Target, the AMP-activated protein kinase glycogen-binding domain-containing protein of a Lentisphaerota bacterium: MTILDAKQQKPKRKRITFGIQTDHGSEVFVTGTFNDWDSRRKALRDKKGTGEYAATLLLPAGRHEYKFVVNGNWVIDPANSAWTANEHGSLNSVLAVEQ

Starting antibody Fv, with VH and VL each numbered sequentially: VH: EVQLQQSGPELVKPGASVKMSCKASGYTFIIFYIHWVKQKPGQGLEWIGYILPVPDLTKYNEKFKGKATLTSDKSSSTAYMELSSLTSEDSAVYYCARNITLDYWGQGTLVTVSA VL: DIVMTQSPATLSVTPGDRVSLSCRASQSVSNYVHWYRQKSHESPRLLIKYATESMSGIPSRFSGSGSGSDFTLSINSVEPEDVGVYYCQNSYKMRYTFGSGTKLEIK

The two are predicted to dock like this:
């Protein structure tokens, strides 16, 4: 393994903001391939009290699949037209992070 | 609170069509599935299909393809089901229900097909 | 389609009895099985989701168990208000089928 190969093992990460509009007072998380589908790892906040939930994650370049968990309910991102079927027959939202 | 309010009973003739509604309130309509379920008098439950309002995606039980048509109106938070070419076999109560796990149900719409 | 077979068809019990309602899938459905109770002249009510997860507001006497193809709804002390028809339902691959139901009656 050369020095060049070792350096390329640390992909760049980009700040990605996830957002969803839903009912005020909701408990909202984002889950996906980036957190091993842990439904409670990353909470979204409605800082303005308007039902606009958001959080920012640092993600490496590449393809990610995700969902929101809204009051315990797993839903796709309605603002993202990219989706794919998963092995369970439901849908995952798809995000491509550029370098 | 989450509510699904369905349209009132329908008395219709064979061969006609009927369109019923399921109005949602108390939650964000566009991100949850709406399912439709048939129950003939004194009988069990039969799944018809679902609609996901965004991205306007439907799936049907093969038995009901050509019989049922599922639509939604995001602006009014209302799901619709239309039944076509009605026969006496379509006489039933039709429920709408929300989510992947059918956690909230409407009160049902009675359809009676009679000459 | 996945067939959900419920047994018994009718169960007549005395208040306080422990009961178990059986639901068998014609193939493995993992834990994608849900249980509903329908009281006379009412809509079905979701009791248990994903085989074992009780819904909020459901009395603790109700519990679900099983995975794969064999599932059980248990009521550890039946009360008169539990009268109704109980349905299991699979959601495997987002293709929904219901069992034929078990009617629970009080003697």
């Amino acid at each position: 393994m050369t020095i060049l190969d070792a350096k390329q093992q640390k992909p760049k990460r980009k700040r990605i903001t996830f957002g969803i509009q839903t009912d005020h007072g909701s408990e909202v998380f984002v889950t996906g391939t980036f957190n091993d589908w842990d439904s409670r790892r990353k909470a979204l906040r409605d800082k303005k009290g308007t039902g606009e939930y958001a959080a920012t994650l640092l993600l490496p370049a590449g393809r990610h699949e995700y969902k929101f968990v809204v009051n315990g309910n797993w839903v796709i991102d309605p603002a993202n037209s990219a989706w794919t079927a998963n092995e369970h027959g439901s849908l995952n939202s798809v995000l491509a992070v550029e370098q | 609170e989450v509510q699904l309010q369905q349209s009132g009973p329908e008395l219709v003739k064979p061969g006609a069509s009927v369109k019923m509604s399921c109005k949602a309130s108390g939650y964000t309509f566009i991100i949850f599935y709406i399912h439709w379920v048939k129950q003939k008098p004194g009988q069990g439950l039969e799944w018809i299909g679902y609609i996901l309002p965004v991205p306007d995606l439907t799936k049907y039980n093969e038995k009901f393809k050509g019989k049922a048509t599922l639509t939604s109106d995001k602006s009014s938070s209302t799901a619709y089901m239309e039944l076509s070419s009605l026969t006496s076999e379509d006489s039933a109560v039709y429920y709408c229900a929300r989510n992947i796990t059918l956690d909230y149900w409407g009160q049902g719409t009675l359809v009676t097909v009679s000459a | 389609d996945i067939v959900m077979t419920q047994s018994p068809a009718t169960l007549s019990v005395t208040p306080g009895d422990r009961v178990s309602l059986s639901c068998r899938a014609s193939q493995s459905v993992s834990n994608y099985v849900h249980w509903y109770r329908q009281k006379s002249h009412e809509s079905p009510r979701l009791l248990i989701k994903y085989a074992t997860e009780s819904m909020s507001g459901i009395p603790s006497r109700f519990s679900g168990s099983g995975s794969g193809s064999d599932f059980t709804l248990s009521i550890n002390s039946v009360e008169p208000e539990d009268v109704g028809v109980y349905y299991c339902q699979n959601s495997y691959k987002m293709r929904y089928t219901f069992g034929s139901g078990t009617k629970l009656e009080i003697k």

The site comprised the target's strand residues Ile20, Gln21, Lys67, Asn73 to Val75, Trp83 and Gly89 to Leu91, and its loop residues Thr22, Asp23, Ile76, Pro78, Glu87 and His88. Below, binder residues are marked VH or VL, and unmarked residues belong to the target. All structures and changes in binding were computed, and none was measured.

## Trial 1: VH Y33I

Y33I in CDR-H1 was predicted to destabilize the complex severely. VH Tyr33 had only grazed Leu91, and the variant could not be placed reliably on the target. So slight a contact did not explain the loss, but the ring may have supported neighbouring loops.

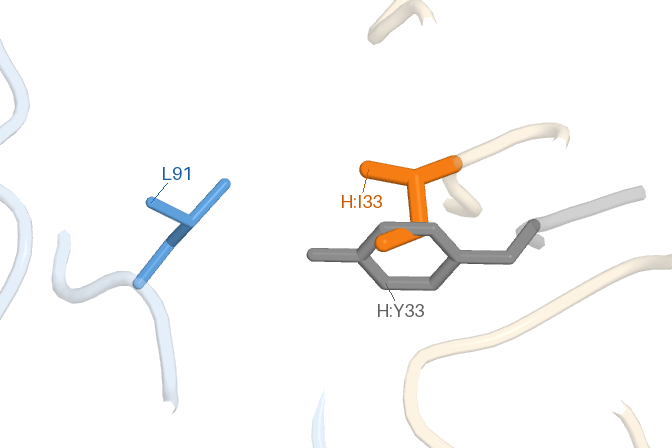
VH Y33I beside Leu91, with the old side chain gray, the new one orange and target residues blue. These views use one predicted model apiece and draw its polar contacts as dashes; the text follows the consensus of the predictions, so the two can differ.

## Trial 2: VH G26N, VH F32N and VL Y32W

These three CDR1 replacements were predicted to destabilize the complex greatly. VH Gly26 had brushed Asp23, VH Phe32 had rested against Asn73, and VL Tyr32 had hydrogen-bonded to His88. The variant's position was uncertain, and the loss of either the phenyl ring or the tyrosine hydroxyl could have contributed.

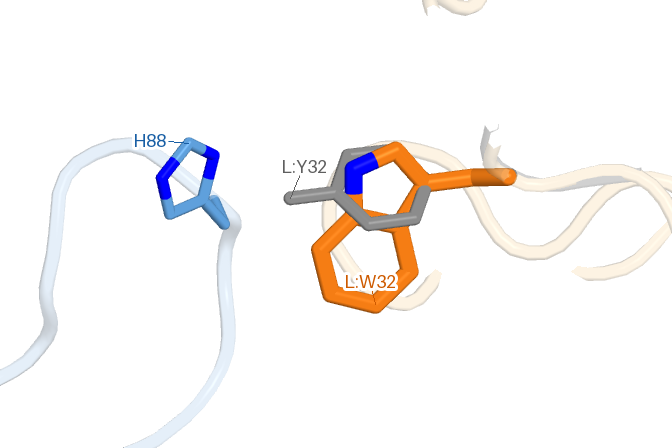
VL Y32W near His88, overlaid on the parent's pose.

## Trial 3: VL K49N

The framework replacement K49N was predicted to stabilize the complex, and it entered the parent sequence. VL Lys49 had lightly touched Gly72, whereas asparagine made no lasting target contact. Removing a long, charged side chain without a partner may have eased burial of the interface edge.

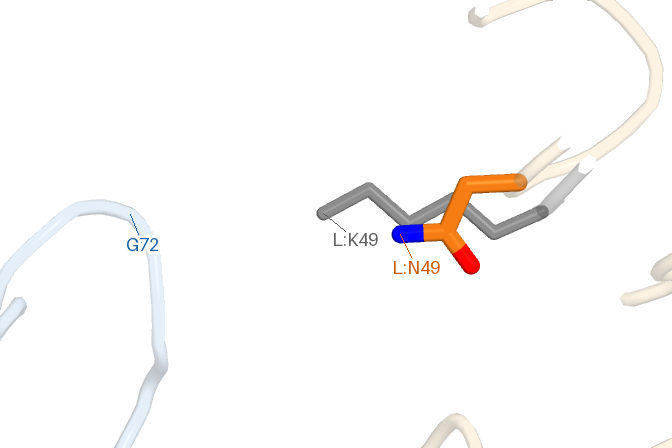
VL K49N beside Gly72.

## Trial 4: VH D103S

With D103S in CDR-H3, a large destabilization was predicted. VH Asp103 had been at the fringe of Asn73, and the serine variant gave no dependable model. The carboxylate perhaps helped to shape its own loop.

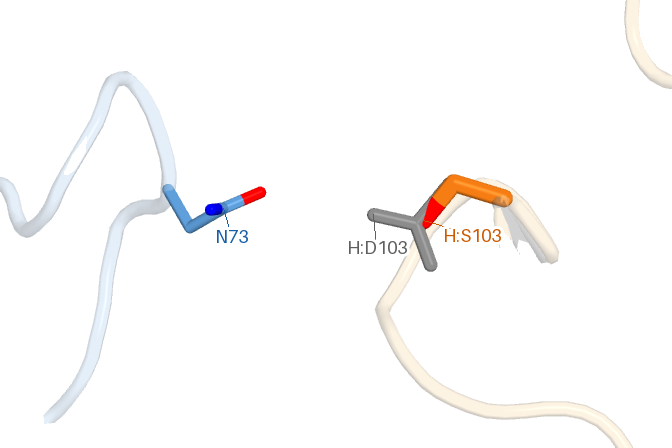
VH D103S near Asn73, overlaid on the parent's pose.

## Trial 5: VH Y27W

Y27W in CDR-H1 left predicted stability essentially unchanged and was not kept. Both rings merely skimmed Asp23, so the larger one apparently found no additional surface to cover.

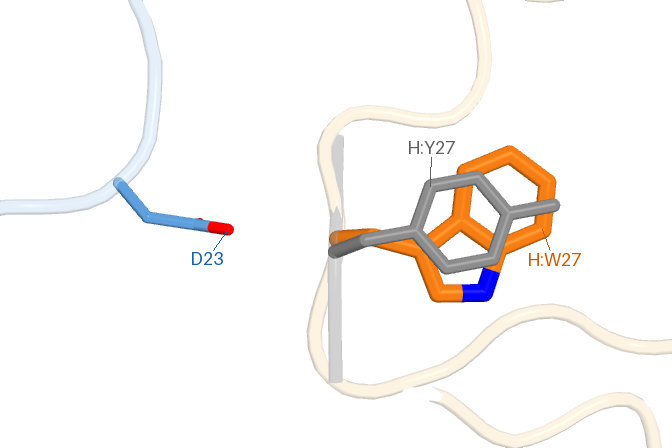
VH Y27W beside Asp23.

## Trial 6: VH Y27W, I31L and I100Q

Together, these replacements were predicted to stabilize the complex, and all were carried forward. VH Leu31 kept isoleucine's contacts with Val75 and Pro78 and also reached Ile20, while VH Ile30 settled against Pro78. In CDR-H3, VH Gln100 grazed Ser90 as well as Trp74, and VH Trp27 still only skimmed Asp23. Fuller hydrophobic packing was a plausible cause, although this trial did not separate the replacements.

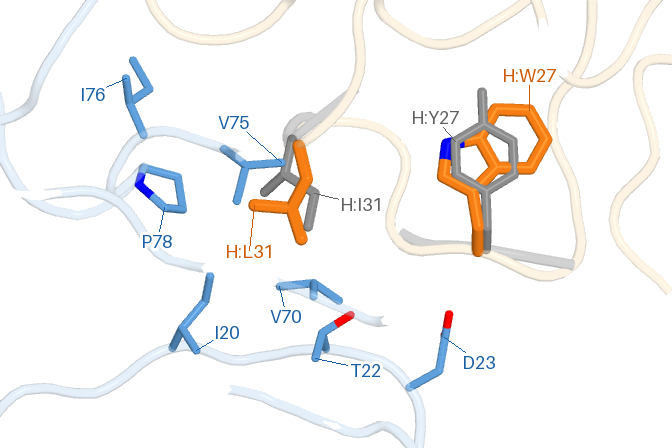
VH I31L and Y27W with Ile20, Asp23, Val75 and Pro78.

## Trial 7: VH N99L

N99L in CDR-H3 was predicted to destabilize the complex sharply. VH Asn99 had hydrogen-bonded to Asn73, and no trustworthy pose emerged with leucine. Although similar in size, leucine could not form that bond, which suggested that polarity mattered here.

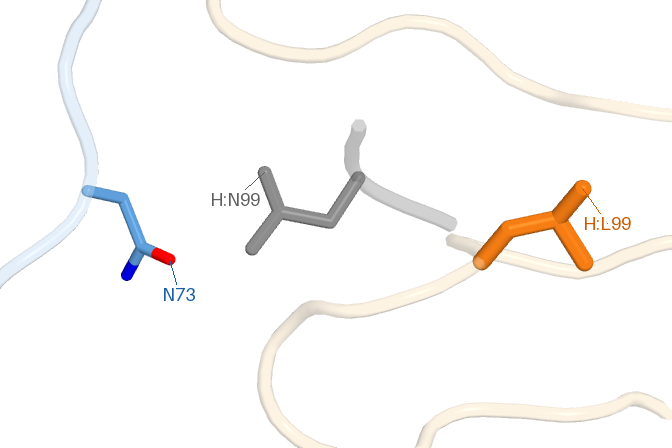
VH N99L near Asn73, overlaid on the parent's pose.

## Trial 8: VH Y50E, L52F and L57F

A large destabilization was predicted for this CDR-H2 combination. VH Leu57 had lain against Leu91, VH Leu52 had brushed Ile76 and Leu91, and VH Tyr50 had just reached Gly89. The variant's contacts could not be established, but either crowding by the new rings or a buried charge might have been responsible.

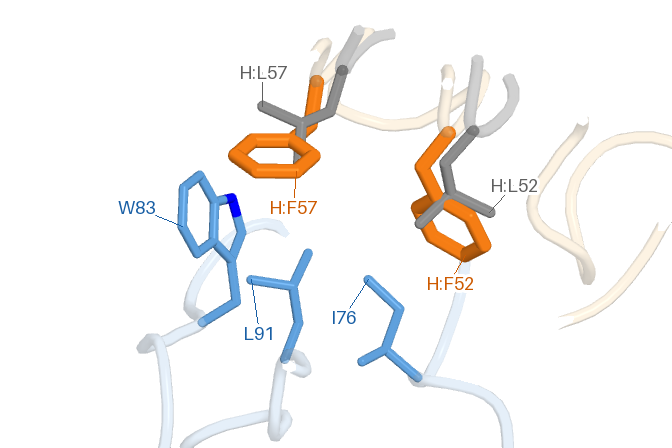
VH L57F and L52F with Ile76, Trp83 and Leu91.

## Trial 9: VH F32V

On its own, F32V was predicted to destabilize the complex markedly. VH Phe32 had covered Asn73, and the valine variant lacked a well-defined pose. A short, branched side chain probably could not fill the space left by the flat ring.

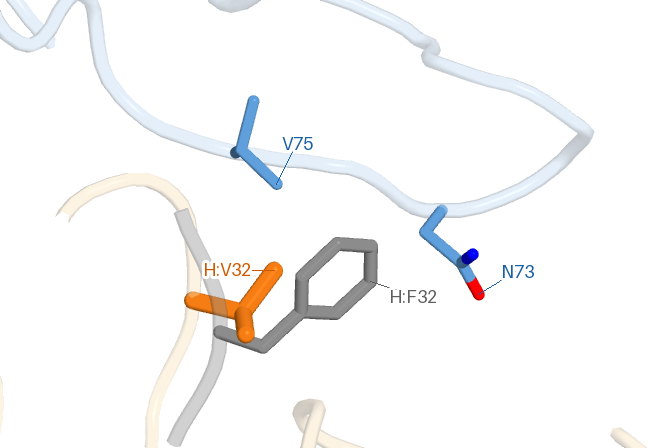
VH F32V with Asn73 and Val75.

## Trial 10: VH F32H, VL Y32S and VL K93W

This set was predicted to destabilize the complex strongly. VL Lys93 in CDR-L3 had hydrogen-bonded to the Glu87 backbone and leaned on His88, which VL Tyr32 only grazed in this parent. The Asn73 contact of VH Phe32 was also at stake. With no reliable model, the loss could not be assigned to any one replacement.

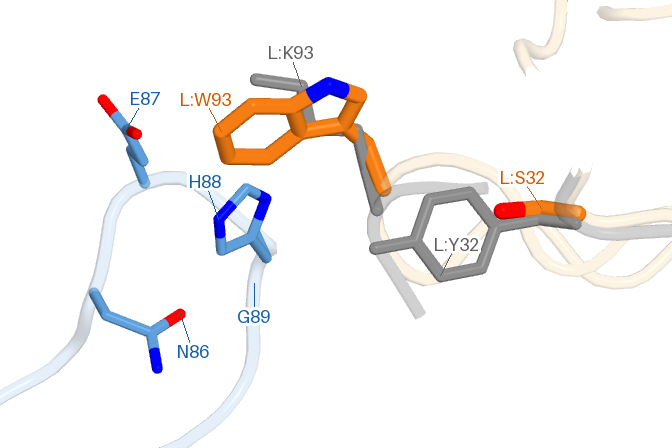
VL K93W and Y32S near Glu87 and His88, overlaid on the parent's pose.

## Trial 11: VH L31E

L31E brought a large predicted destabilization. VH Leu31 had sat among Ile20, Val75 and Pro78, and the glutamate variant could not be positioned with confidence. Burying a carboxylate in that nonpolar patch would probably have cost hydration without supplying a partner.

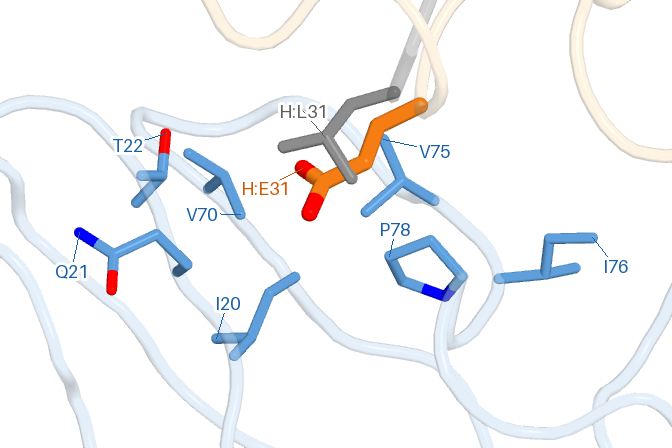
VH L31E near Ile20, Val75 and Pro78, overlaid on the parent's pose.

## Trial 12: VH I30Y, L52V and D103E

The complex was predicted to be greatly destabilized by these replacements, one in each VH CDR. VH Ile30 had pressed against Pro78, while VH Leu52 and VH Asp103 had made only marginal contacts. The resulting pose was uncertain. Since glutamate retained the charge at VH 103, altered size or shape at any of the three positions seemed a likely cause.

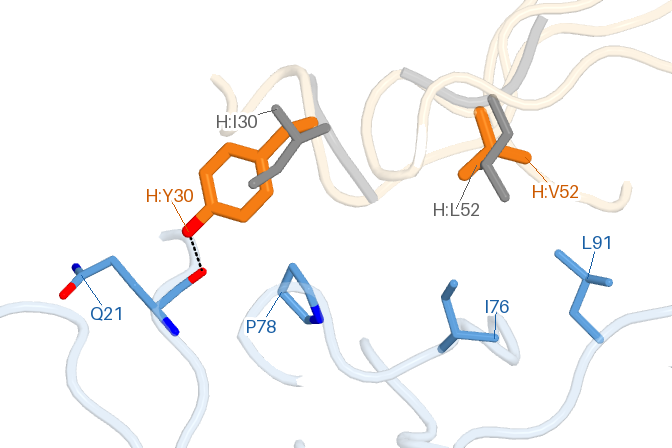
VH I30Y and L52V with Ile76, Pro78 and Leu91.

## Trial 13: VH G26R

G26R in CDR-H1 was predicted to stabilize the complex substantially and joined the parent sequence. VH Gly26 had brushed Asp23, yet arginine made no persistent target contact. Instead, VH Trp27 now lay across Gln21, Thr22 and Asp23, while VH Thr28 lost its hydrogen bond and packing with Thr22, and VH Pro55 left Leu91. The benefit thus appeared indirect, perhaps arising because replacing a flexible glycine reshaped the loop and presented the tryptophan.

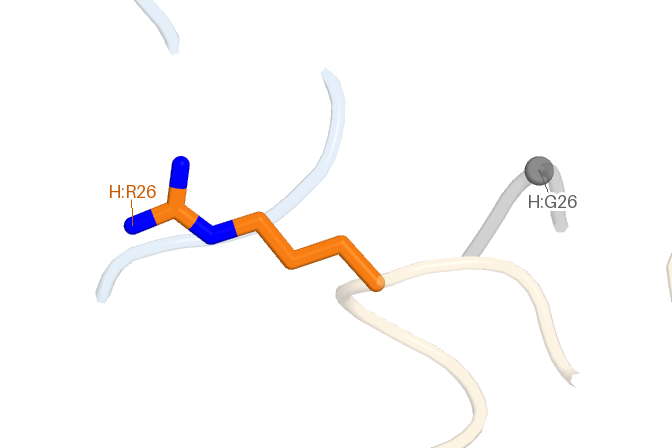
VH G26R in superposed models, with no target residue near enough to draw.

## Trial 14: VH L31I

Restoring isoleucine with L31I was predicted to destabilize the complex severely. VH Ile31 kept the Val75 contact and gained Val70, but lost Ile20 and Pro78. Because the two residues are isomers, this pointed to shape, with leucine's more distant branch apparently spanning the patch better.

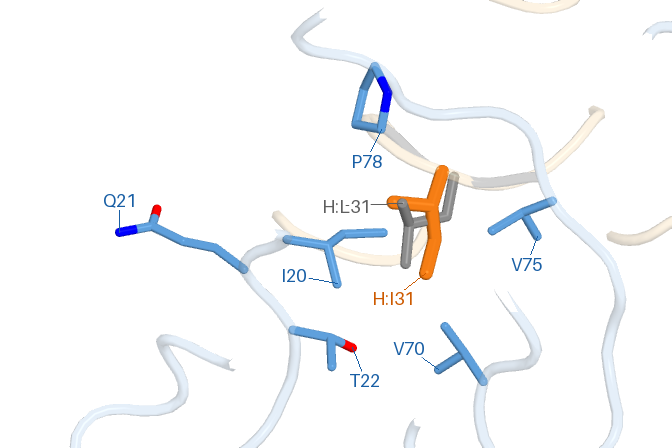
VH L31I with Ile20, Val70, Val75 and Pro78.

## Trial 15: VH F32Y, P55I and Q100E

For this combination, the prediction was a large destabilization. VH Tyr32 preserved the parent's contacts with Asn73 and Val75, and VH Ile55 that with Trp83. VH Glu100 exchanged glutamine's hydrogen bond to the Trp74 backbone for a salt bridge with Lys67. Elsewhere, VH Val54 gained Ile76 and VL Tyr32 packed against His88, but VH Trp27 lost Asp23 and VH Leu57 lost Trp83. The new contacts apparently did not compensate, though no replacement was tested alone.

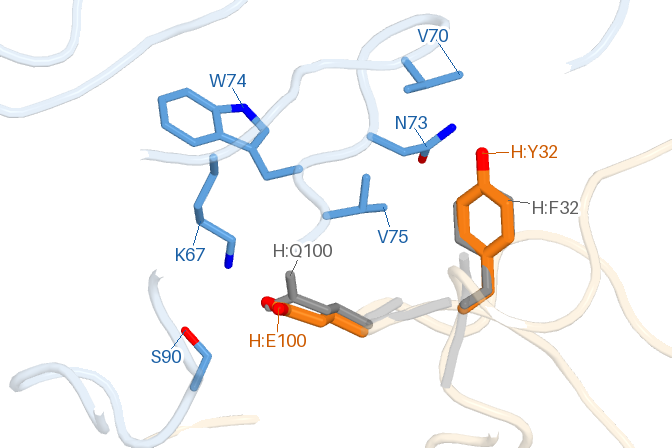
VH F32Y and Q100E with Lys67, Asn73, Trp74 and Val75.

## What the predictions favored

The best design, from trial 13, carried VH G26R, Y27W, I31L and I100Q with VL K49N, and was predicted to form a far more stable complex than the starting Fv.

Final sequence: VH: EVQLQQSGPELVKPGASVKMSCKASRWTFILFYIHWVKQKPGQGLEWIGYILPVPDLTKYNEKFKGKATLTSDKSSSTAYMELSSLTSEDSAVYYCARNQTLDYWGQGTLVTVSA VL: DIVMTQSPATLSVTPGDRVSLSCRASQSVSNYVHWYRQKSHESPRLLINYATESMSGIPSRFSGSGSGSDFTLSINSVEPEDVGVYYCQNSYKMRYTFGSGTKLEIK

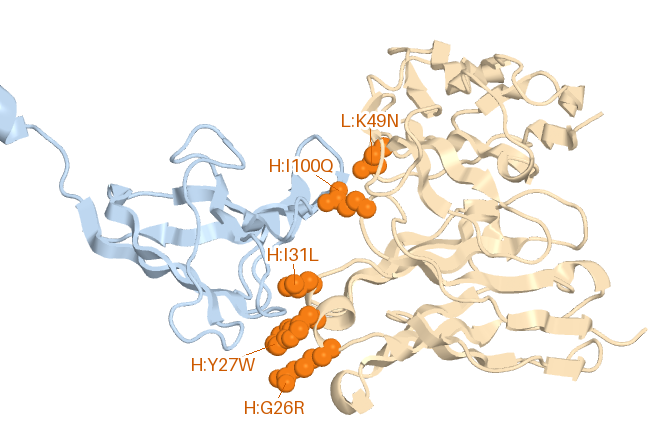
The final complex, with the target pale blue, the binder pale orange and the changed side chains as orange spheres.

The predictions favored leucine at VH 31 against Ile20, Val75 and Pro78, phenylalanine at VH 32 over Asn73 and Val75, and a hydrogen-bonding amide at VH 99 facing Asn73. Tryptophan at VH 27 covered Gln21 to Asp23 once arginine preceded it, and asparagine was preferred to lysine at VL 49.

Less directly tested were the nonpolar contacts of VH Ile30 and Val54 with Pro78, VH Pro55 and Leu57 with Trp83, and VL Met94 with Gly89 and Ser90. The same held for the hydrogen bonds from VH Gln100 to the Trp74 backbone, VL Tyr32 to His88, and VL Lys93 to the Glu87 backbone.

The predictions disfavored negative charge or branching near the backbone at VH 31, a small side chain at VH 32, and a nonpolar one at VH 99. They also argued against shrinking VH Tyr33 or VH Asp103, however little these residues touched the target.